User: The target is 6,7-dimethyl-8-ribityllumazine synthase from Caulobacterales: MVEDKIRLLIVEARRYSGLSDALLQGAAQAIDAQGAEYDVITVSEAMQIPAAIALAEEAGHRPVGVRYDGFVALGVIIRGETYHSEVMANETARGLNDLSFGKRLAIGYGVVNVDEEDQAWTRARASEGDRGGKAAQQCLEIVGLKRQLLGLGR

The starting minibinder is: DLVPVESDDGETFLVPRSDLPPADDVESWKRARFNHEVVLDGRRYRVLVIMDIENGEPTFRYALLELPPSPDQ

Here is the predicted structure of the unmutated complex.
Amino acid sequence: MVEDKIRLLIVEARRYSGLSDALLQGAAQAIDAQGAEYDVITVSEAMQIPAAIALAEEAGHRPVGVRYDGFVALGVIIRGETYHSEVMANETARGLNDLSFGKRLAIGYGVVNVDEEDQAWTRARASEGDRGGKAAQQCLEIVGLKRQLLGLGR
Amino acid sequence: DLVPVESDDGETFLVPRSDLPPADDVESWKRARFNHEVVLDGRRYRVLVIMDIENGEPTFRYALLELPPSPDQ
Repeated sequence: MVEDKIRLLIVEARRYSGLSDALLQGAAQAIDAQGAEYDVITVSEAMQIPAAIALAEEAGHRPVGVRYDGFVALGVIIRGETYHSEVMANETARGLNDLSFGKRLAIGYGVVNVDEEDQAWTRARASEGDRGGKAAQQCLEIVGLKRQLLGLGR
Repeated sequence: DLVPVESDDGETFLVPRSDLPPADDVESWKRARFNHEVVLDGRRYRVLVIMDIENGEPTFRYALLELPPSPDQ
């Protein structure tokens, strides 16, 4: 009995490259631990992550497209200039929630929203908060739930 | 012949093209092998092909993600 490997798409915004590296490392470790595979797309801003996921999901319905079992959103938003950072965080979360519930996509949420950079590091490092790894684990759990409730994917 | 590639700790390595998967277009990105590895300075790295979306046009770059040492087997 052979099943296709789980294949995830990581979509990341890399405003803070070091923090993004830490999130990606944690996500990759969690995906590796489950024997799954992943691809990575980088977008310019966190608010673009939901759109990129929506496009990738649509592309997977094409004959030559890659069909992803789930998605992992990675990003870091640090409160800087006031209003703009809060709007970015809220609209990113709303976009991901709309996709998760409206399209029943398995999405792990690894967008860190904090007031200070030190808080971001505490959450991002795989040896500490490991938000990237936890987001990947959440995605994999939802993939498993979908397979249980909707039957094995074909 | 040598390609500059950034690792997950911010270090840049010069990697021979022969050690890298193709990364010319979306087709190459879709076909990139998940398990492509290189050893640099005694450390293992997974070579990722990452698609960057800039101004609606995809570009492709390599990234190195450090792996734990191989289990002794």

Model: All structures and binding outcomes here are computed rather than measured.

User: The first variant is Asp8Leu/Val49Pro. The binder's loop residue Asp8 grazes target Asp21 and Gln25, and its strand residue Val49 grazes target Val40. Is binding impaired?

Model: Not at all; it's predicted to be greatly enhanced, making this the running best. Leu8 rests against Asp21, Leu24 and Gln25 on a target helix, while Pro49 remains peripheral. Replacing an acid near target Asp21 with a hydrophobic side chain plausibly helps, though neither substitution is tested alone.

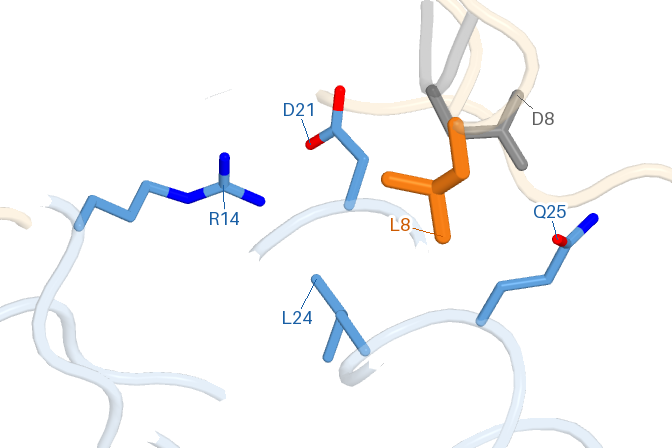
Asp8Leu, with the old side chain gray, the new one orange, and target Arg14, Asp21, Leu24 and Gln25 blue. Throughout, dashed lines are the polar contacts of just the one model drawn; the description keeps to bonds found in a majority of the models.

User: In the binder's loops, Asp9 hydrogen-bonds to target Gln25 and Leu67 brushes target Asp32. Does Asp9Pro/Leu67Gly make a worse binder than the running best?

Model: Yes, it's predicted to bind far worse. Pro9 loses the hydrogen bond, and Gly67 makes no lasting contact. The missing bond or altered loop shapes could be responsible.

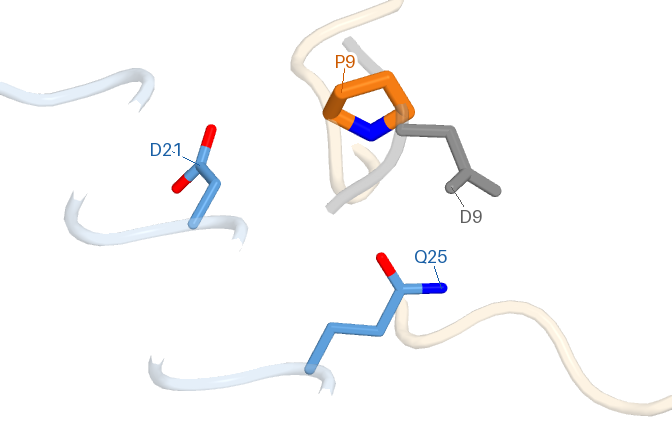
Asp9Pro beside target Asp21 and Gln25.

User: Binder Leu8 lies against target Asp21, Leu24 and Gln25. After Leu8Phe, does binding go down?

Model: Yes, predicted binding drops sharply. Phe8 meets the same residues, but binder Asp9 loses its bond to target Gln25, and binder Leu65 leaves target Ala28. The ring may be too bulky to let its neighbours settle.

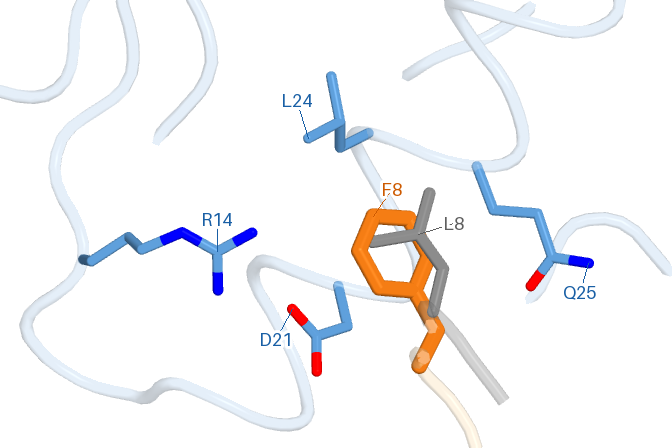
Leu8Phe beside target Asp21, Leu24 and Gln25.

User: On the binder's strands, Ser7 skims target Asp21 and Ile50 rests on target Val40. Is complex formation favoured or disfavoured by Ser7His/Ile50Pro?

Model: Strongly disfavoured in the prediction, with no reliable bound arrangement. Proline may distort the binder strand that pairs with the target's backbone, although His7 could also contribute.

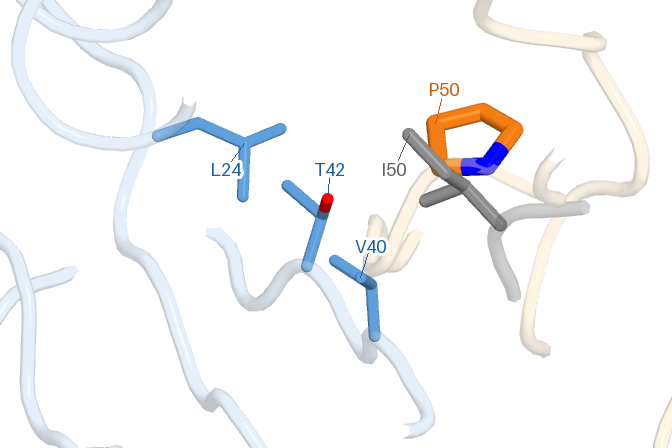
Ile50Pro, overlaid on the earlier design's pose, with target Leu24, Val40 and Thr42.

User: Leu48, on that same binder strand, contacts target Tyr38. Is the Leu48Ile variant going to bind worse?

Model: No, it's expected to bind better and becomes the running best. Ile48 keeps target Tyr38 and also reaches target Val40. Branching close to the backbone suits strands, which may improve the fit.

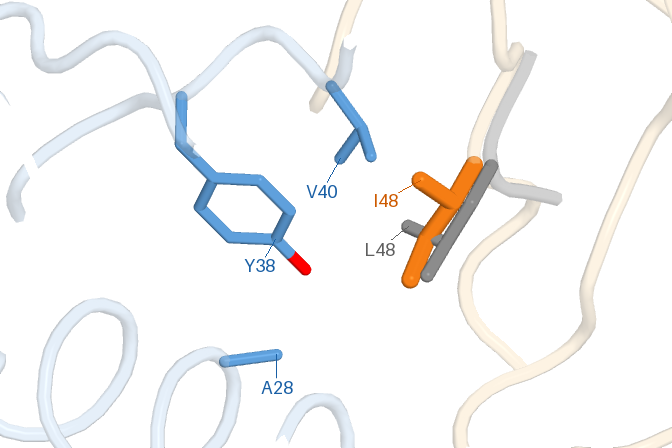
Leu48Ile beside target Ala28, Tyr38 and Val40.

User: Binder Leu8 sits on the target helix around Leu24, and the binder's strand residue Leu65 touches target Gln25 and Ala28. Is binding impaired by Leu8His/Leu65Gly?

Model: Yes, severely, according to the prediction, which cannot place the binder with confidence. Removing both leucines probably strips hydrophobic support from that helix.

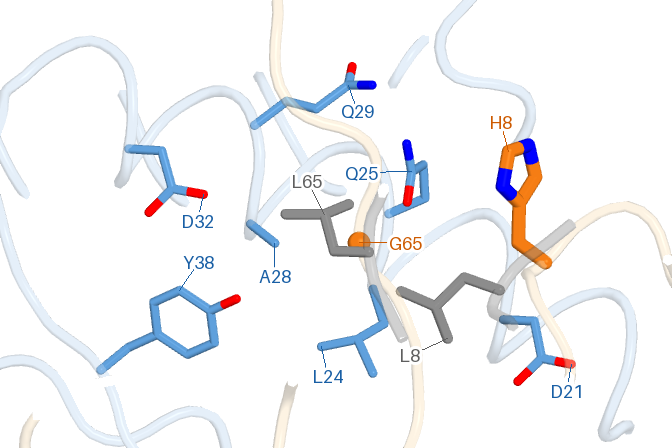
Leu8His/Leu65Gly with target Asp21, Leu24, Gln25 and Ala28.

User: Binder Met51 pairs its backbone with target Val40 and Thr42 and leans on target Ile41; binder Leu67 just reaches target Asp32. Is Met51Ala/Leu67Tyr a worse binder than the running best?

Model: Yes, it's modelled to bind worse. Ala51 keeps the backbone bonds but loses target Ile41, binder Ile48 slips off target Val40, and Tyr67 finds no stable partner. Thinner packing along the strand is a likely cause.

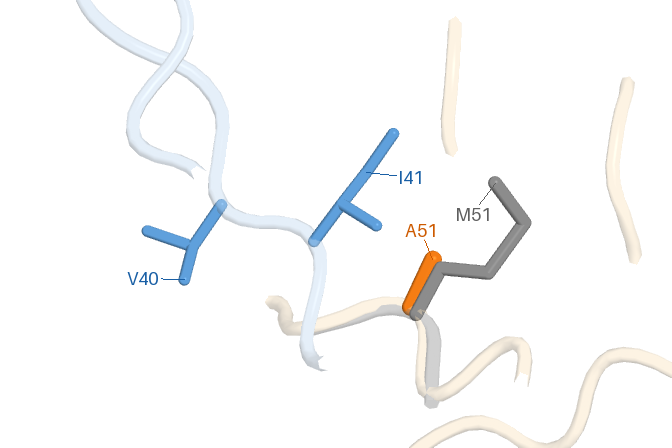
Met51Ala beside target Val40 and Ile41.

User: The binder's loop residue Phe34 lies on target Glu37 and Tyr38, and its Met51 on target Ile41. After Phe34Gln/Met51Ile, does binding go down?

Model: No, predicted binding stays about level, so the running best stands. Both new residues keep their predecessors' partners, with some contacts shifting elsewhere. Isoleucine seems large enough to cover target Ile41 where alanine is not.

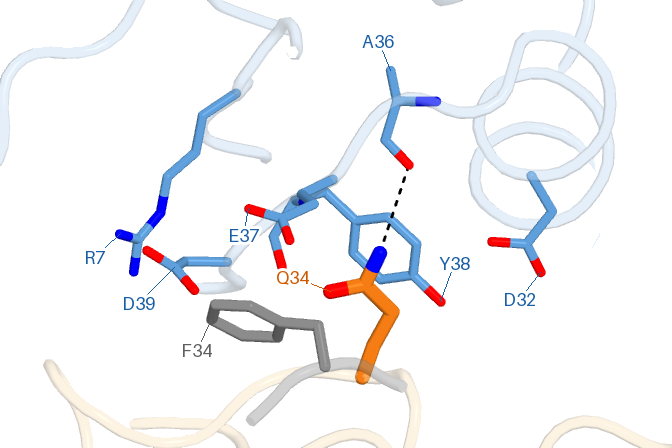
Phe34Gln beside target Glu37, Tyr38 and Asp39.

User: Glu6, on the binder's first strand, sits near the similarly charged target Asp21, and binder Phe34 touches target Glu37 and Tyr38. Is complex formation favoured or disfavoured by Glu6Arg/Phe34His?

Model: Favoured in the prediction, and both substitutions join the running best. Arg6 forms a salt bridge with target Asp21, though it also nears the positive target Arg14. His34 hydrogen-bonds to the backbone of target Tyr38 and contacts target Asp39. Relieved repulsion, the new bonds, or both could explain the gain.

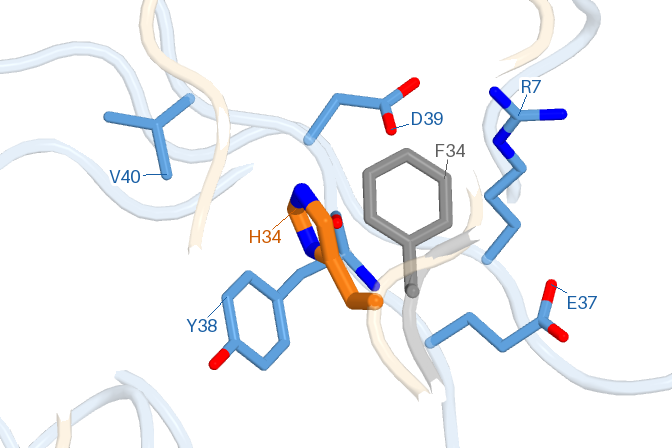
Phe34His beside target Glu37, Tyr38 and Asp39.

User: Binder His34 has that backbone bond, while the binder's strand residue Arg43 has no regular target partner. Is His34Ala/Arg43Lys going to bind worse?

Model: No, it's predicted to bind about equally and isn't carried forward. Ala34 still touches target Tyr38, Lys43 stays unengaged, and binder Arg33 and Leu65 pick up contacts. The histidine's hydrogen bond appears dispensable.

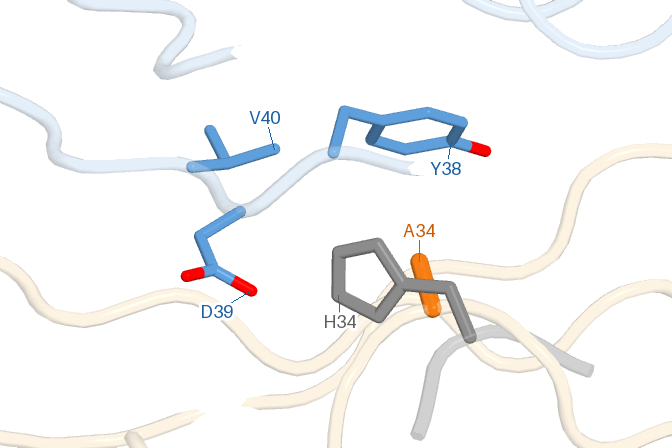
His34Ala beside target Tyr38, Asp39 and Val40.

User: Lys30, in the binder's helix, bonds through its backbone to target Arg7 and rests on target Val66. Binder Ile50 meets target Val40. Is binding impaired by Lys30Leu/Ile50Val?

Model: Yes, predicted binding is heavily impaired. No dependable pose emerges, so contacts cannot explain the loss or single out either substitution.

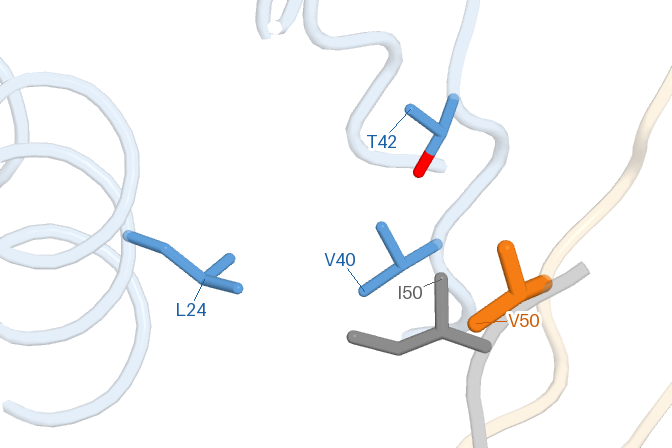
Ile50Val with target Leu24, Val40 and Thr42.

User: Trp29, in the same binder helix, covers target Asp39 and Ile41 and hydrogen-bonds to the backbone of target Val40. Does Trp29Leu bind worse than the running best?

Model: Yes, computed binding is worse. Leu29 only brushes target Arg7 and Asp39. It probably lacks the reach of the broad indole ring, and its side chain cannot donate a hydrogen bond.

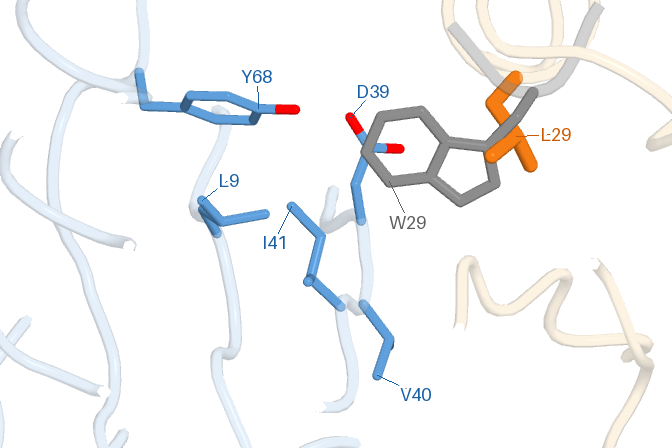
Trp29Leu beside target Asp39, Val40 and Ile41.

User: Binder Arg6 pairs with target Asp21, close to target Arg14. After Arg6Lys, does binding go down?

Model: No, it stays roughly level in the prediction, and Arg6 is retained. Lys6 hardly reaches target Asp21, losing both the salt bridge and the close approach to target Arg14. Those effects may cancel, or simply avoiding an acid here may be what matters.

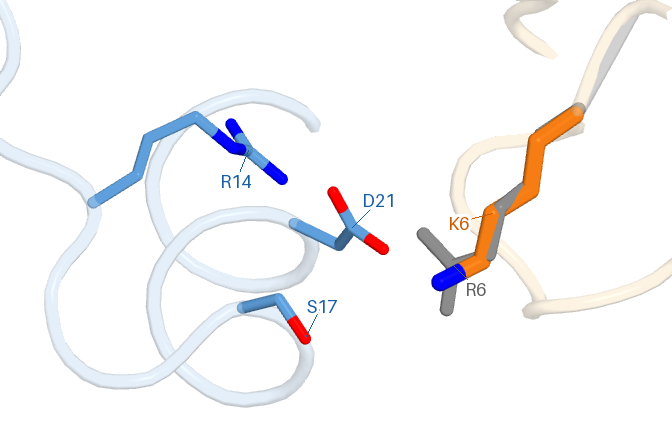
Arg6Lys beside target Arg14, Ser17 and Asp21.

User: Is complex formation favoured or disfavoured by Leu8Lys, which replaces the binder leucine touching target Asp21, Leu24 and Gln25?

Model: It's predicted to be strongly disfavoured. Lys8 keeps only target Gln25 and forms no salt bridge with target Asp21. This spot apparently needs hydrophobic packing more than an opposite charge.

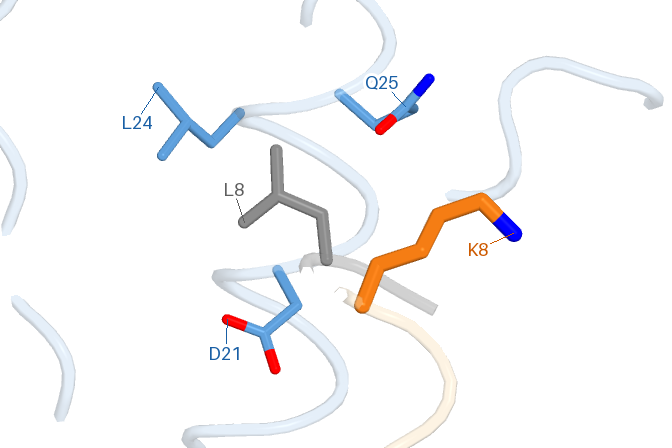
Leu8Lys beside target Asp21, Leu24 and Gln25.

User: Binder Lys30 contacts target Arg7 and Val66, and binder Ile50 contacts target Val40. Is Lys30Gln/Ile50Val going to bind worse?

Model: No, about equally by prediction, leaving the running best unchanged. Gln30 and Val50 preserve those contacts. Since valine is tolerated here, Leu30 becomes the likelier cause of the Lys30Leu/Ile50Val loss, suggesting that position 30 prefers a polar tip.

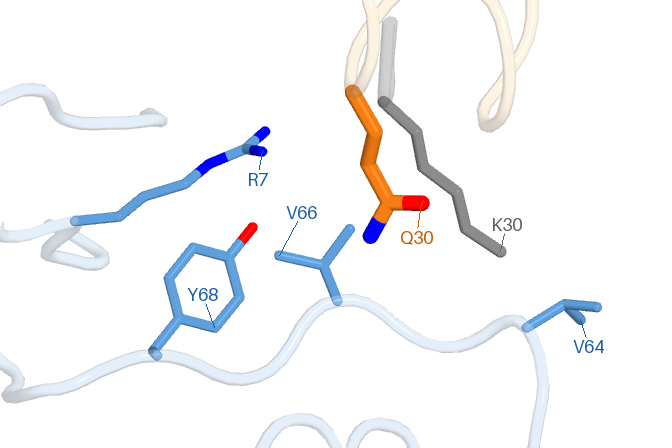
Lys30Gln beside target Arg7, Val64 and Val66.

User: Is binding impaired by Trp29Ile, replacing the binder ring that engages target Asp39, Val40 and Ile41?

Model: Yes, modelled binding is impaired. Like leucine, Ile29 makes only glancing contact with target Arg7 and Asp39, and binder Asp52 loses its hydrogen bond to target Thr42. Hydrophobicity alone seems unable to replace tryptophan.

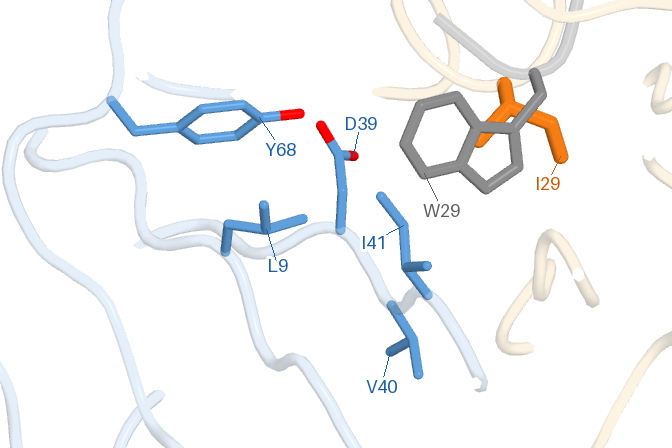
Trp29Ile beside target Asp39, Val40 and Ile41.

User: Binder Leu8 rests on target Asp21, Leu24 and Gln25, and binder Ile50 on target Val40. Is Leu8Glu/Ile50Met a worse binder than the running best?

Model: Yes, it's predicted to bind far worse, with no trustworthy placement. Returning an acid to the vicinity of target Asp21 probably hurts, though Met50 may share the blame.

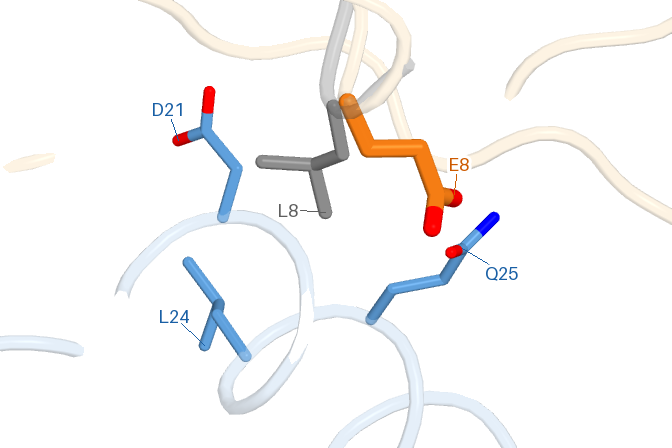
Leu8Glu, overlaid on the earlier design's pose, with target Asp21, Leu24 and Gln25.

User: Which design is best overall?

Model: The one carrying Glu6Arg/Asp8Leu/Phe34His/Leu48Ile/Val49Pro, which has a confidently modelled interface and is predicted to bind far better than the start: DLVPVRSLDGETFLVPRSDLPPADDVESWKRARHNHEVVLDGRRYRVIPIMDIENGEPTFRYALLELPPSPDQ

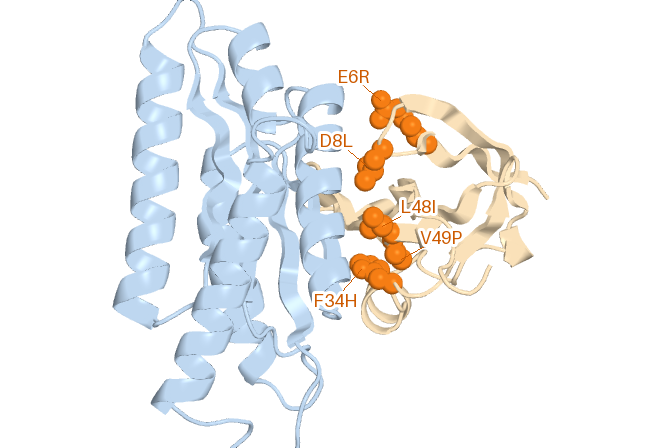
The final complex, with the target pale blue, the binder pale orange, and side chains that differ from the start as orange spheres.

User: What does this target want from a binder?

Model: The predictions favour a binder strand whose residues 51 and 53 pair with the target backbone at Val40 and Thr42. Hydrophobic side chains support it: isoleucine at 48, isoleucine or valine at 50, and methionine or isoleucine at 51. In the binder's helix, they favour tryptophan at 29 over target Asp39 and Ile41, and lysine or glutamine at 30.

Against the target helix, they favour leucine at binder position 8, with Leu65 alongside and arginine or lysine at 6. Binder Arg46 and Arg61 form salt bridges with target Asp32 and Glu12, respectively, but are never varied. Binder position 34 is permissive.

The clearest things to avoid in the binder are bulky or charged residues at 8 and smaller aliphatic ones at 29. Proline at 9 or 50, leucine at 30, alanine at 51 and glycine at 65 also look unfavourable, though each appears only alongside another substitution.